# Edits to a minibinder against an ankyrin repeat protein

The target is an ankyrin repeat domain-containing protein from Planctomycetaceae.

Target sequence: MNYDDLFLSLDDSNGVKELQQFIAEGGDLQQVHSVSGWSLLHSACEHQNKSLICALAEADGRLLNTRAACGYPPIFQALDIDIDGAIQTGHQMTFETTRLMLELGADSKMRDQEQRTLRELAQVYGDLVVAEFDKFVAPLL

Starting binder sequence: MSKPKTFEEYVERRFDESIENMNKSNKEPPFSKEEKEYIVLAATIRFLRMAKESGAKYLPDYIKKKLEEFLNQ

Predicted starting complex, target first:
Amino acid sequence: MNYDDLFLSLDDSNGVKELQQFIAEGGDLQQVHSVSGWSLLHSACEHQNKSLICALAEADGRLLNTRAACGYPPIFQALDIDIDGAIQTGHQMTFETTRLMLELGADSKMRDQEQRTLRELAQVYGDLVVAEFDKFVAPLL
Amino acid sequence: MSKPKTFEEYVERRFDESIENMNKSNKEPPFSKEEKEYIVLAATIRFLRMAKESGAKYLPDYIKKKLEEFLNQ
């Protein structure tokens, strides 16, 4: 299985098994999807797939800070989906994916492709989101 | 459910899932008009970024149509 095919299939129930097989065959995780420019870790964050995030970080810790082709770090993907998912559902905003990335050692000082910090990205969504960010994420920075 | 064959198909599925989540919300009290407008803004920001990354030219129209339907419910 090539990298781009793995990328599109990684979000299903067999994702960790397919990842392990790709690694066992000598596959290189330091790539991005040829169209999206996302790494596998960006996709894992987008799906909030904790087991896959942990598996990728264990397999190659450099992925935690490997930017997408556009310059977007994976932790910014995690922050964006944590906010958007909570807003869409009306659920409490607990930032569980972002917090997992920080616990795994993602660099909290990175800026996105528009030179925003994590907190500045949260500010795009408004003051209420920033208040929740300051409660749940800022203590881990 | 079949896996997407392109990143563009992937973005469409993610957006449809987002709309489904918003429609299935059991929030009490229900979303106000102002809250719906905020949700649409947040979704627009996120999915326009994904469309840019995918190179999809039709995705802004798809997003606009689905968000208008959500606002009119």
């Amino acid at each position: 299985m090539n990298y781009d095919d793995l990328f599109l299939s990684l979000d299903d129930s067999n994702g960790v098994k397919e990842l392990q097989q790709f690694i066992a065959e000598g596959g290189d995780l330091q790539q991005v999807h040829s169209v999206s420019g996302w790494s596998l870790l960006h996709s894992a964050c987008e799906h909030q797939n904790k087991s896959l995030i942990c598996a990728l970080a264990e397999a190659d810790g450099r992925l935690l800070n490997t930017r997408a082709a556009c310059g977007y770090p994976p932790i910014f993907q995690a922050l964006d989906i944590d906010i958007d998912g909570a807003i869409q559902t009306g659920h409490q905003m607990t930032f569980e994916t972002t917090r997992l990335m920080l616990e795994l050692g993602a660099d909290s000082k990175m800026r996105d492709q528009e030179q925003r910090t994590l907190r500045e990205l949260a500010q795009v969504y408004g003051d209420l989101v920033v208040a929740e960010f300051d409660k749940f994420v800022a203590p881990l920075l | 459910m079949s896996k997407p064959k392109t990143f563009e198909e992937y973005v469409e599925r993610r957006f449809d899932e987002s709309i489904e989540n918003m429609n299935k919300s059991n929030k009490e009290p229900p979303f106000s008009k102002e809250e719906k407008e905020y949700i649409v803004l947040a979704a627009t920001i996120r999915f326009l970024r994904m469309a840019k990354e995918s190179g999809a030219k039709y995705l802004p129209d798809y997003i606009k149509k689905k968000l208008e339907e959500f606002l009119n419910q």

All structures and binding effects described here are predicted by computation rather than measured in a laboratory.

## p.Ser25Ala + p.Ala42Ser

The predicted verdict on p.Ser25Ala + p.Ala42Ser is an improvement over the starting binder. In binder helix 2, Ser42 keeps alanine's packing against target Ile87 and Tyr125 and adds a hydrogen bond to target Asp84. In helix 1, Ala25 rests against target Thr89, which serine only grazes. Elsewhere, the binder's Ala43 backbone bonds to target Asp84 and binder Ile39 reaches target Gln88, while binder Glu53 loses its packing against target Trp38. The new bonds to aspartate plausibly help, although neither edit is tested alone. Both enter the baseline.

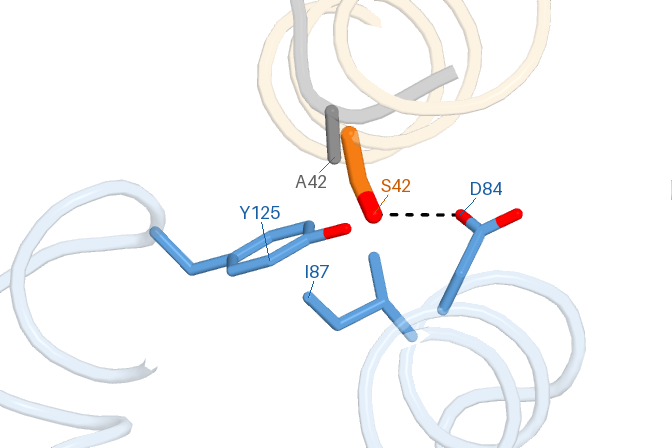
The p.Ala42Ser site, with the old side chain gray, the new one orange, and target Asp84, Ile87 and Tyr125 blue. Dashes in these pictures mark polar contacts in a single prediction; the description keeps to bonds found in a majority of the models.

## p.Met22Lys + p.Ile45Val

With p.Met22Lys + p.Ile45Val, binding is expected to fall far below the baseline. Beforehand, binder Met22 in helix 1 lies against target Gln88, and binder Ile45 in helix 2 covers target Val124 and Tyr125. The variant cannot be placed reliably, so its contacts are unknown. A charge at one packing site or a shorter side chain at the other could be responsible. Neither edit is kept.

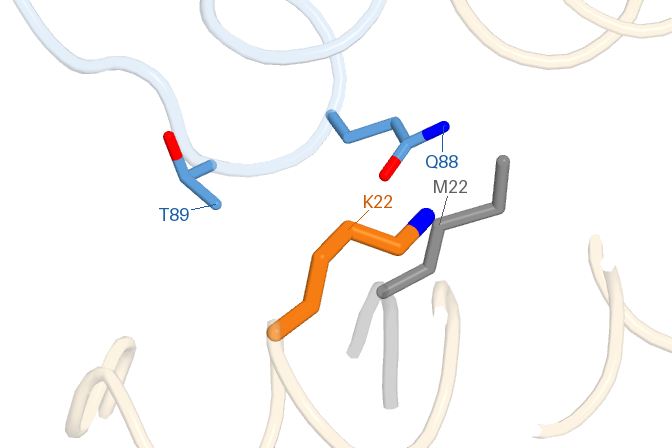
The p.Met22Lys edit overlaid on the earlier pose, beside target Gln88 and Thr89.

## p.Ile39Val + p.Glu53Asp

The sequence containing p.Ile39Val + p.Glu53Asp is modelled to bind more tightly. Both helix 2 side chains lose a carbon. Binder Val39 still meets target Ile87 but leaves Gln88, and binder Asp53 preserves the hydrogen bond to target Trp38. Binder Asn21 now bonds to target Gln88 and packs against it and Thr89, while binder Phe31 loses its hold on that threonine. The shorter residues may let helix 1 settle closer. Both edits are carried forward.

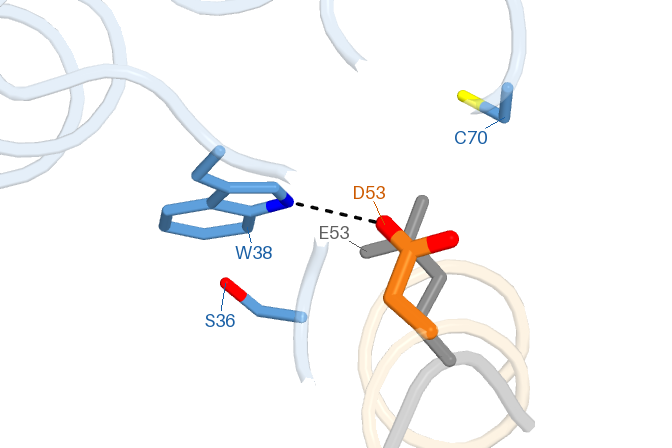
The p.Glu53Asp site with target Ser36, Trp38 and Cys70.

## p.Asn21His + p.Arg46Leu

On this prediction, p.Asn21His + p.Arg46Leu would make binding much weaker. In the baseline, Arg46 of binder helix 2 forms salt bridges with target Glu46 and Asp84 and lies along Asp80 and Ile81. Leucine offers this acidic patch no countercharge, and histidine may disturb the bond between binder Asn21 and target Gln88. No dependable complex emerges to check either explanation, and the baseline stands.

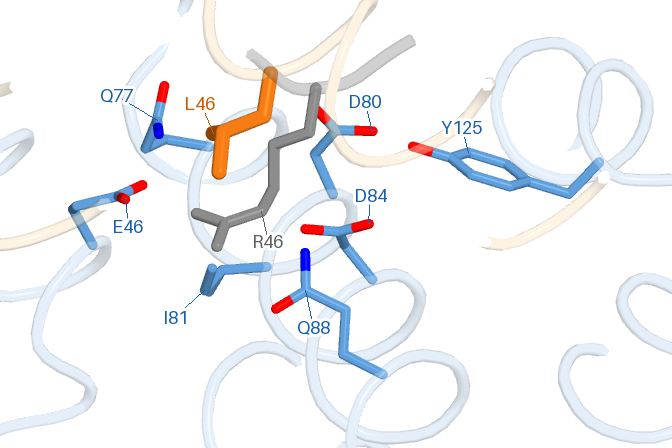
The p.Arg46Leu site with target Glu46, Asp80, Ile81 and Asp84.

## p.Lys3Gln + p.Lys5His

Predicted affinity after p.Lys3Gln + p.Lys5His is greatly reduced. In the binder's N-terminal loop, Lys3 contacts target Ser9 and forms salt bridges with Asp12 and Glu18, whereas Gln3 makes only a hydrogen bond to target Asp11. Binder position 5 skims target Leu8 with either residue, and binder Asn21 loses its bond to target Gln88. Lost charge pairing is a likely cause. Both edits are discarded.

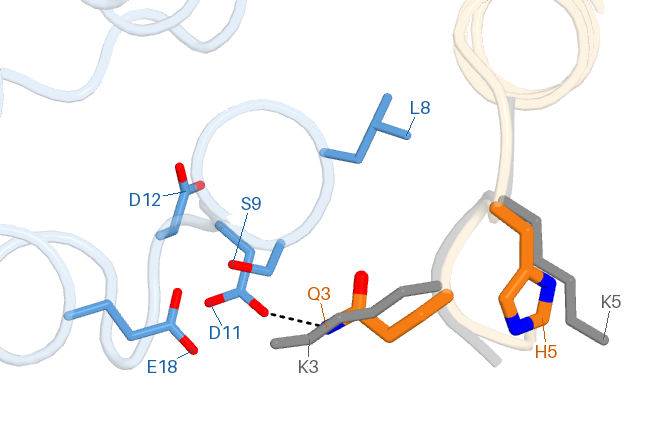
The p.Lys3Gln + p.Lys5His sites with target Leu8, Ser9, Asp11, Asp12 and Glu18.

## p.Tyr38Phe + p.Leu41Asn

For p.Tyr38Phe + p.Leu41Asn, the computed verdict is an improved binder. In binder helix 2, Phe38 gives up tyrosine's hydrogen bond to the backbone of target Tyr125, but keeps target Ile87 and gains Val129. A plain aromatic ring may suit these aliphatic neighbours better. Binder Asn41 lightly brushes target Val124 and Tyr125, where leucine has no steady contact. Their contributions cannot be separated, and both join the baseline.

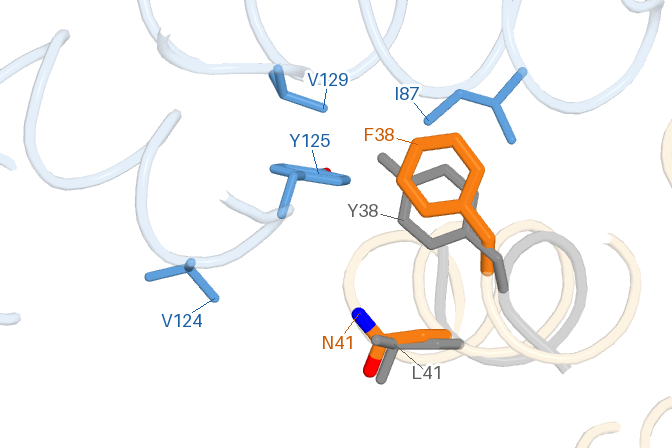
The p.Tyr38Phe + p.Leu41Asn sites with target Ile87, Val124, Tyr125 and Val129.

## p.Phe7Asn + p.Arg49Ser

Once p.Phe7Asn + p.Arg49Ser is introduced, binding is expected to drop sharply. In the baseline, Phe7 of binder helix 1 nestles against target Phe7, Ser36 and Trp38. Arg49 of binder helix 2 lies on target Tyr72, hydrogen-bonds to Gln77 and forms a salt bridge with Asp80. Small polar residues probably replace neither the ring's surface nor arginine's reach and charge, though the variant's placement is uncertain. The pair is dropped.

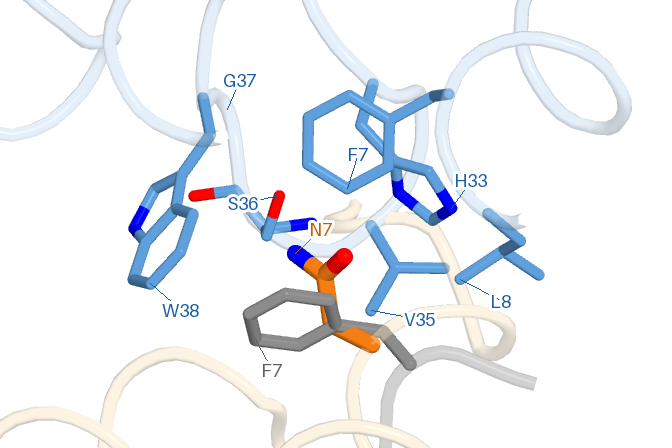
The p.Phe7Asn edit overlaid on the earlier pose, near target Phe7, Ser36 and Trp38.

## p.Tyr10Phe + p.Met22Ile

The binder carrying p.Tyr10Phe + p.Met22Ile is predicted to hold the target more tightly. In helix 1, Phe10 loses tyrosine's hydrogen bond to target His47 but packs against Trp38 and Glu46 as well as that histidine. Binder Ile22 stays against target Gln88, without the backbone-to-backbone bond that Met22 makes. Binder Lys3 gains packing on target Asp12, while binder Arg14 loses it on target His47. Better nonpolar fit may outweigh the lost bonds. Both edits are retained.

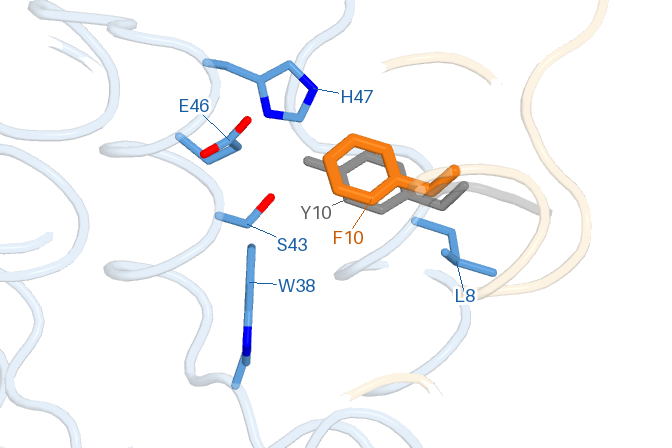
The p.Tyr10Phe site with target Trp38, Glu46 and His47.

## p.Phe47Gln + p.Arg49Phe

As modelled, p.Phe47Gln + p.Arg49Phe would weaken binding severely. No trustworthy arrangement is found for this helix 2 variant. Phenylalanine at binder position 49 could in principle lie against target Tyr72, but cannot reproduce arginine's bonds to target Gln77 and Asp80. Binder Phe47 only grazes target Asp84, so its replacement might instead affect the binder's own core. The baseline is unchanged.

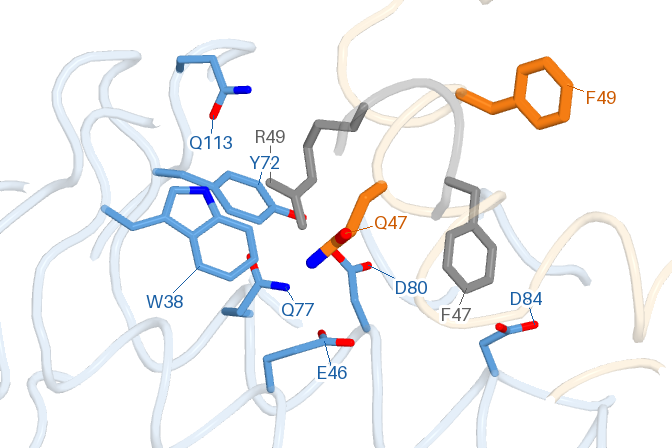
The p.Phe47Gln + p.Arg49Phe edits overlaid on the earlier pose, with target Tyr72, Gln77, Asp80 and Asp84.

## p.Asp16Glu + p.Phe31Tyr

Computed affinity after p.Asp16Glu + p.Phe31Tyr is improved. Position 16 in binder helix 1 has no lasting target contact with either residue. In the binder's connecting loop, Tyr31 just reaches target Ile87, whereas Phe31 has no steady partner. Binder Phe10 also loses its packing against target Trp38. These contacts do not explain the gain. Both edits pass into the baseline.

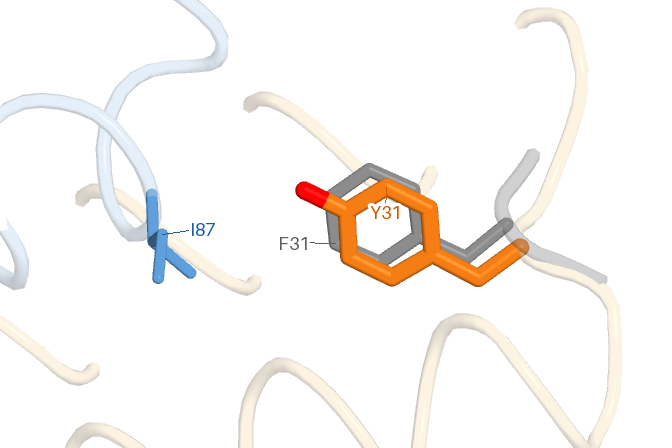
The p.Phe31Tyr site with target Ile87.

## p.Phe7Val + p.Ala43Leu

The predicted verdict on p.Phe7Val + p.Ala43Leu is a badly impaired binder. Its bound position is unresolved. Valine is hydrophobic but probably too short to span target Phe7, Ser36 and Trp38 as the ring does. In helix 2, binder Ala43 sits close enough for a backbone hydrogen bond to target Asp84, and leucine could crowd that approach. Neither edit is adopted.

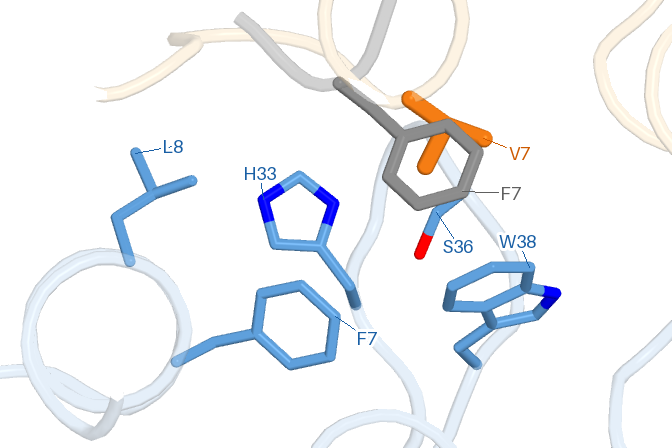
The p.Phe7Val site with target Phe7, Ser36 and Trp38.

## p.Lys5Met + p.Arg14Gly

With p.Lys5Met + p.Arg14Gly, binding is expected to decrease greatly. In the baseline, binder Arg14 holds target Glu46 through both a salt bridge and a hydrogen bond to its backbone, while binder Lys5 hardly meets target Leu8. Glycine removes the arginine side chain and may also loosen helix 1, making it the likelier cause, although no reliable complex is available to inspect. Both edits are set aside.

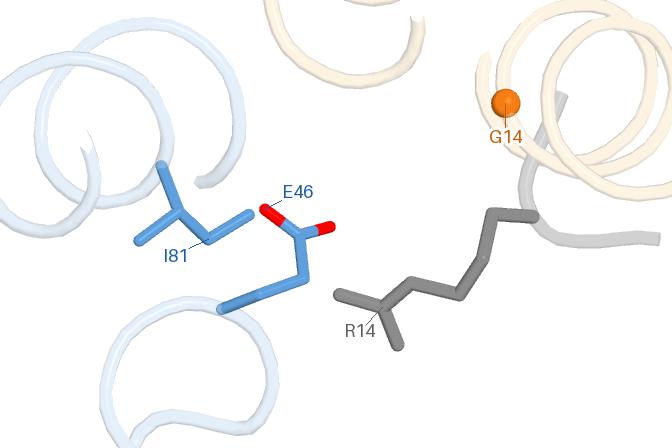
The p.Arg14Gly edit overlaid on the earlier pose, with target Glu46 and Ile81.

## p.Phe7Ser + p.Phe47Tyr

The sequence containing p.Phe7Ser + p.Phe47Tyr is modelled to bind far more loosely. Binder Ser7 trades packing against target Phe7, Ser36 and Trp38 for a hydrogen bond to the backbone of target Val35. Binder Tyr47 remains marginal, brushing target Gln88 as well as Asp84. The binder shifts, its Lys3 leaving target Ser9 and its Phe10 leaving target Glu46 and His47. This suggests that the ring at position 7 helps seat its neighbours. The baseline stays.

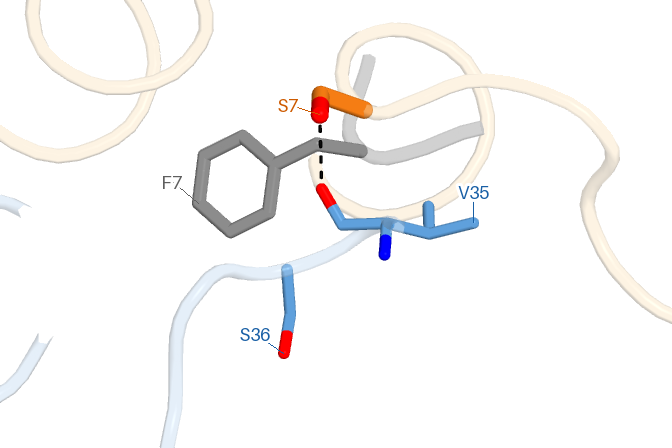
The p.Phe7Ser site, with the old binder overlaid on the new pose, beside target Val35 and Ser36.

## p.Thr6Phe + p.Phe7Trp

By this prediction, p.Thr6Phe + p.Phe7Trp would make binding far weaker. The variant's contacts cannot be assigned with confidence. Tryptophan keeps binder position 7 aromatic but may be too large for the space beside target Phe7 and Trp38. Alternatively, a bulky ring replacing Thr6, a binder loop residue that only skims target Leu8, may disturb the start of helix 1. Neither edit is kept.

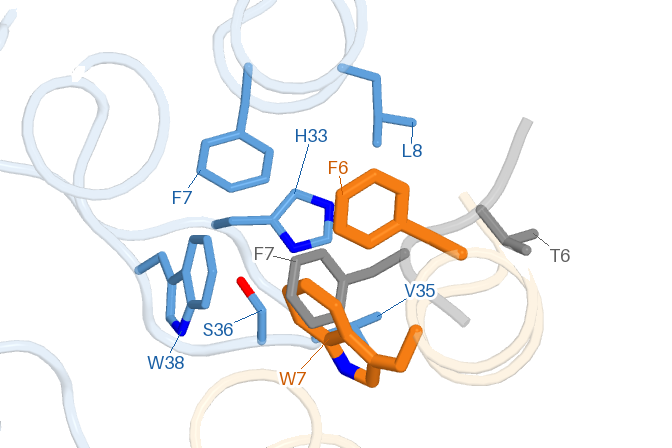
The p.Thr6Phe + p.Phe7Trp edits overlaid on the earlier pose, with target Phe7, Leu8, Ser36 and Trp38.

## p.Ile22Asn + p.Ala25His

Expected affinity after p.Ile22Asn + p.Ala25His is much reduced. In the baseline's helix 1, Ile22 leans on target Gln88 and Ala25 lightly touches it. Asparagine offers less nonpolar surface, and histidine adds bulk close to the target. Either could spoil the fit, but the bound geometry is too uncertain to tell. The pair is not carried forward.

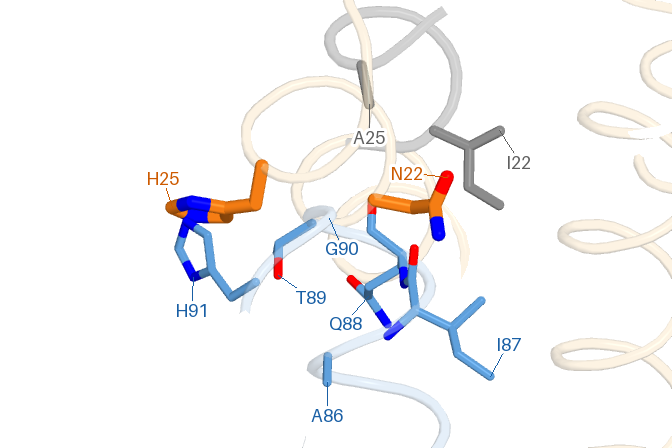
The p.Ile22Asn + p.Ala25His edits overlaid on the earlier pose, with target Ile87, Gln88 and Thr89.

## p.Ile22Glu + p.Arg49Ala

For p.Ile22Glu + p.Arg49Ala, the computed verdict is a strongly impaired binder. No convincing placement results. Alanine cannot supply binder Arg49's contacts with target Tyr72, Gln77 and Asp80. Glutamate puts a negative charge where isoleucine packs against target Gln88, which may be unfavorable on an already acidic face. Both edits are rejected.

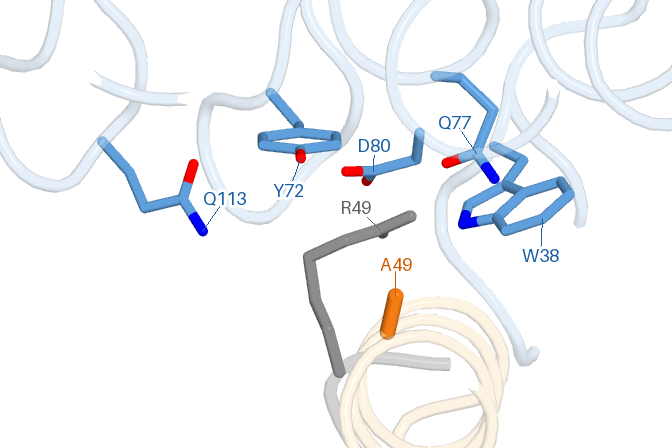
The p.Arg49Ala edit overlaid on the earlier pose, with target Tyr72, Gln77 and Asp80.

## The combined edits and what the predictions favor

The best design is the baseline reached with p.Asp16Glu + p.Phe31Tyr. In full, it carries p.Tyr10Phe + p.Asp16Glu + p.Met22Ile + p.Ser25Ala + p.Phe31Tyr + p.Tyr38Phe + p.Ile39Val + p.Leu41Asn + p.Ala42Ser + p.Glu53Asp. It is predicted to bind far better than the starting design, with a confidently modelled interface.

Final binder sequence: MSKPKTFEEFVERRFEESIENINKANKEPPYSKEEKEFVVNSATIRFLRMAKDSGAKYLPDYIKKKLEEFLNQ

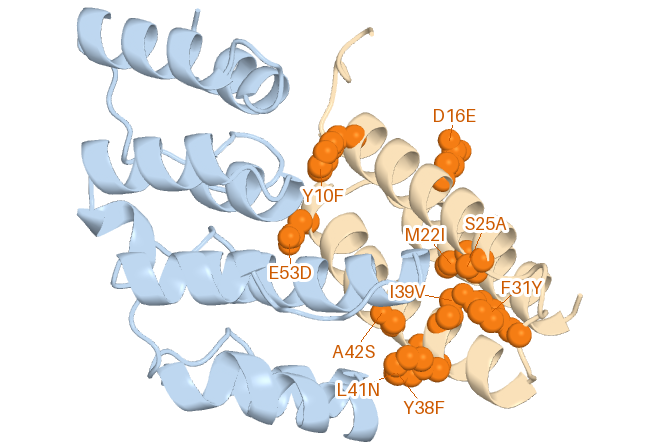
The whole final complex, with the target pale blue, the binder pale orange and side chains that differ from the start as orange spheres.

Because every variant pairs two edits, preferences at single positions are inferences. The predictions favor long, positively charged binder residues facing the target's acids: Lys3 at target Asp12, Arg14 at target Glu46, Arg46 at target Glu46 and Asp84, and Arg49 at target Asp80. Every variant that removes one of them fares far worse.

They also favor nonpolar side chains of suitable size. Binder position 7 appears to need phenylalanine against target Phe7, Ser36 and Trp38, since variants with asparagine, valine, serine or tryptophan all fall well short. Phenylalanine also suits binder position 10, beside target Glu46 and His47, and position 38, beside target Ile87 and Val129. Binder Ile22, Val39 and Ile45 cover target Gln88, Ile87 and the Val124–Tyr125 pair, respectively, and binder Met50, never edited, lies against target Trp38 and Glu46.

Short polar binder residues supply hydrogen bonds: Ser42 to target Asp84, Ser18 and Asn21 to target Gln88, and Asp53 to target Trp38. On the binder, the predictions argue against neutralizing the basic contacts, resizing the ring at position 7, placing polar or charged residues at position 22 and, more tentatively, adding bulk at positions 25 and 43.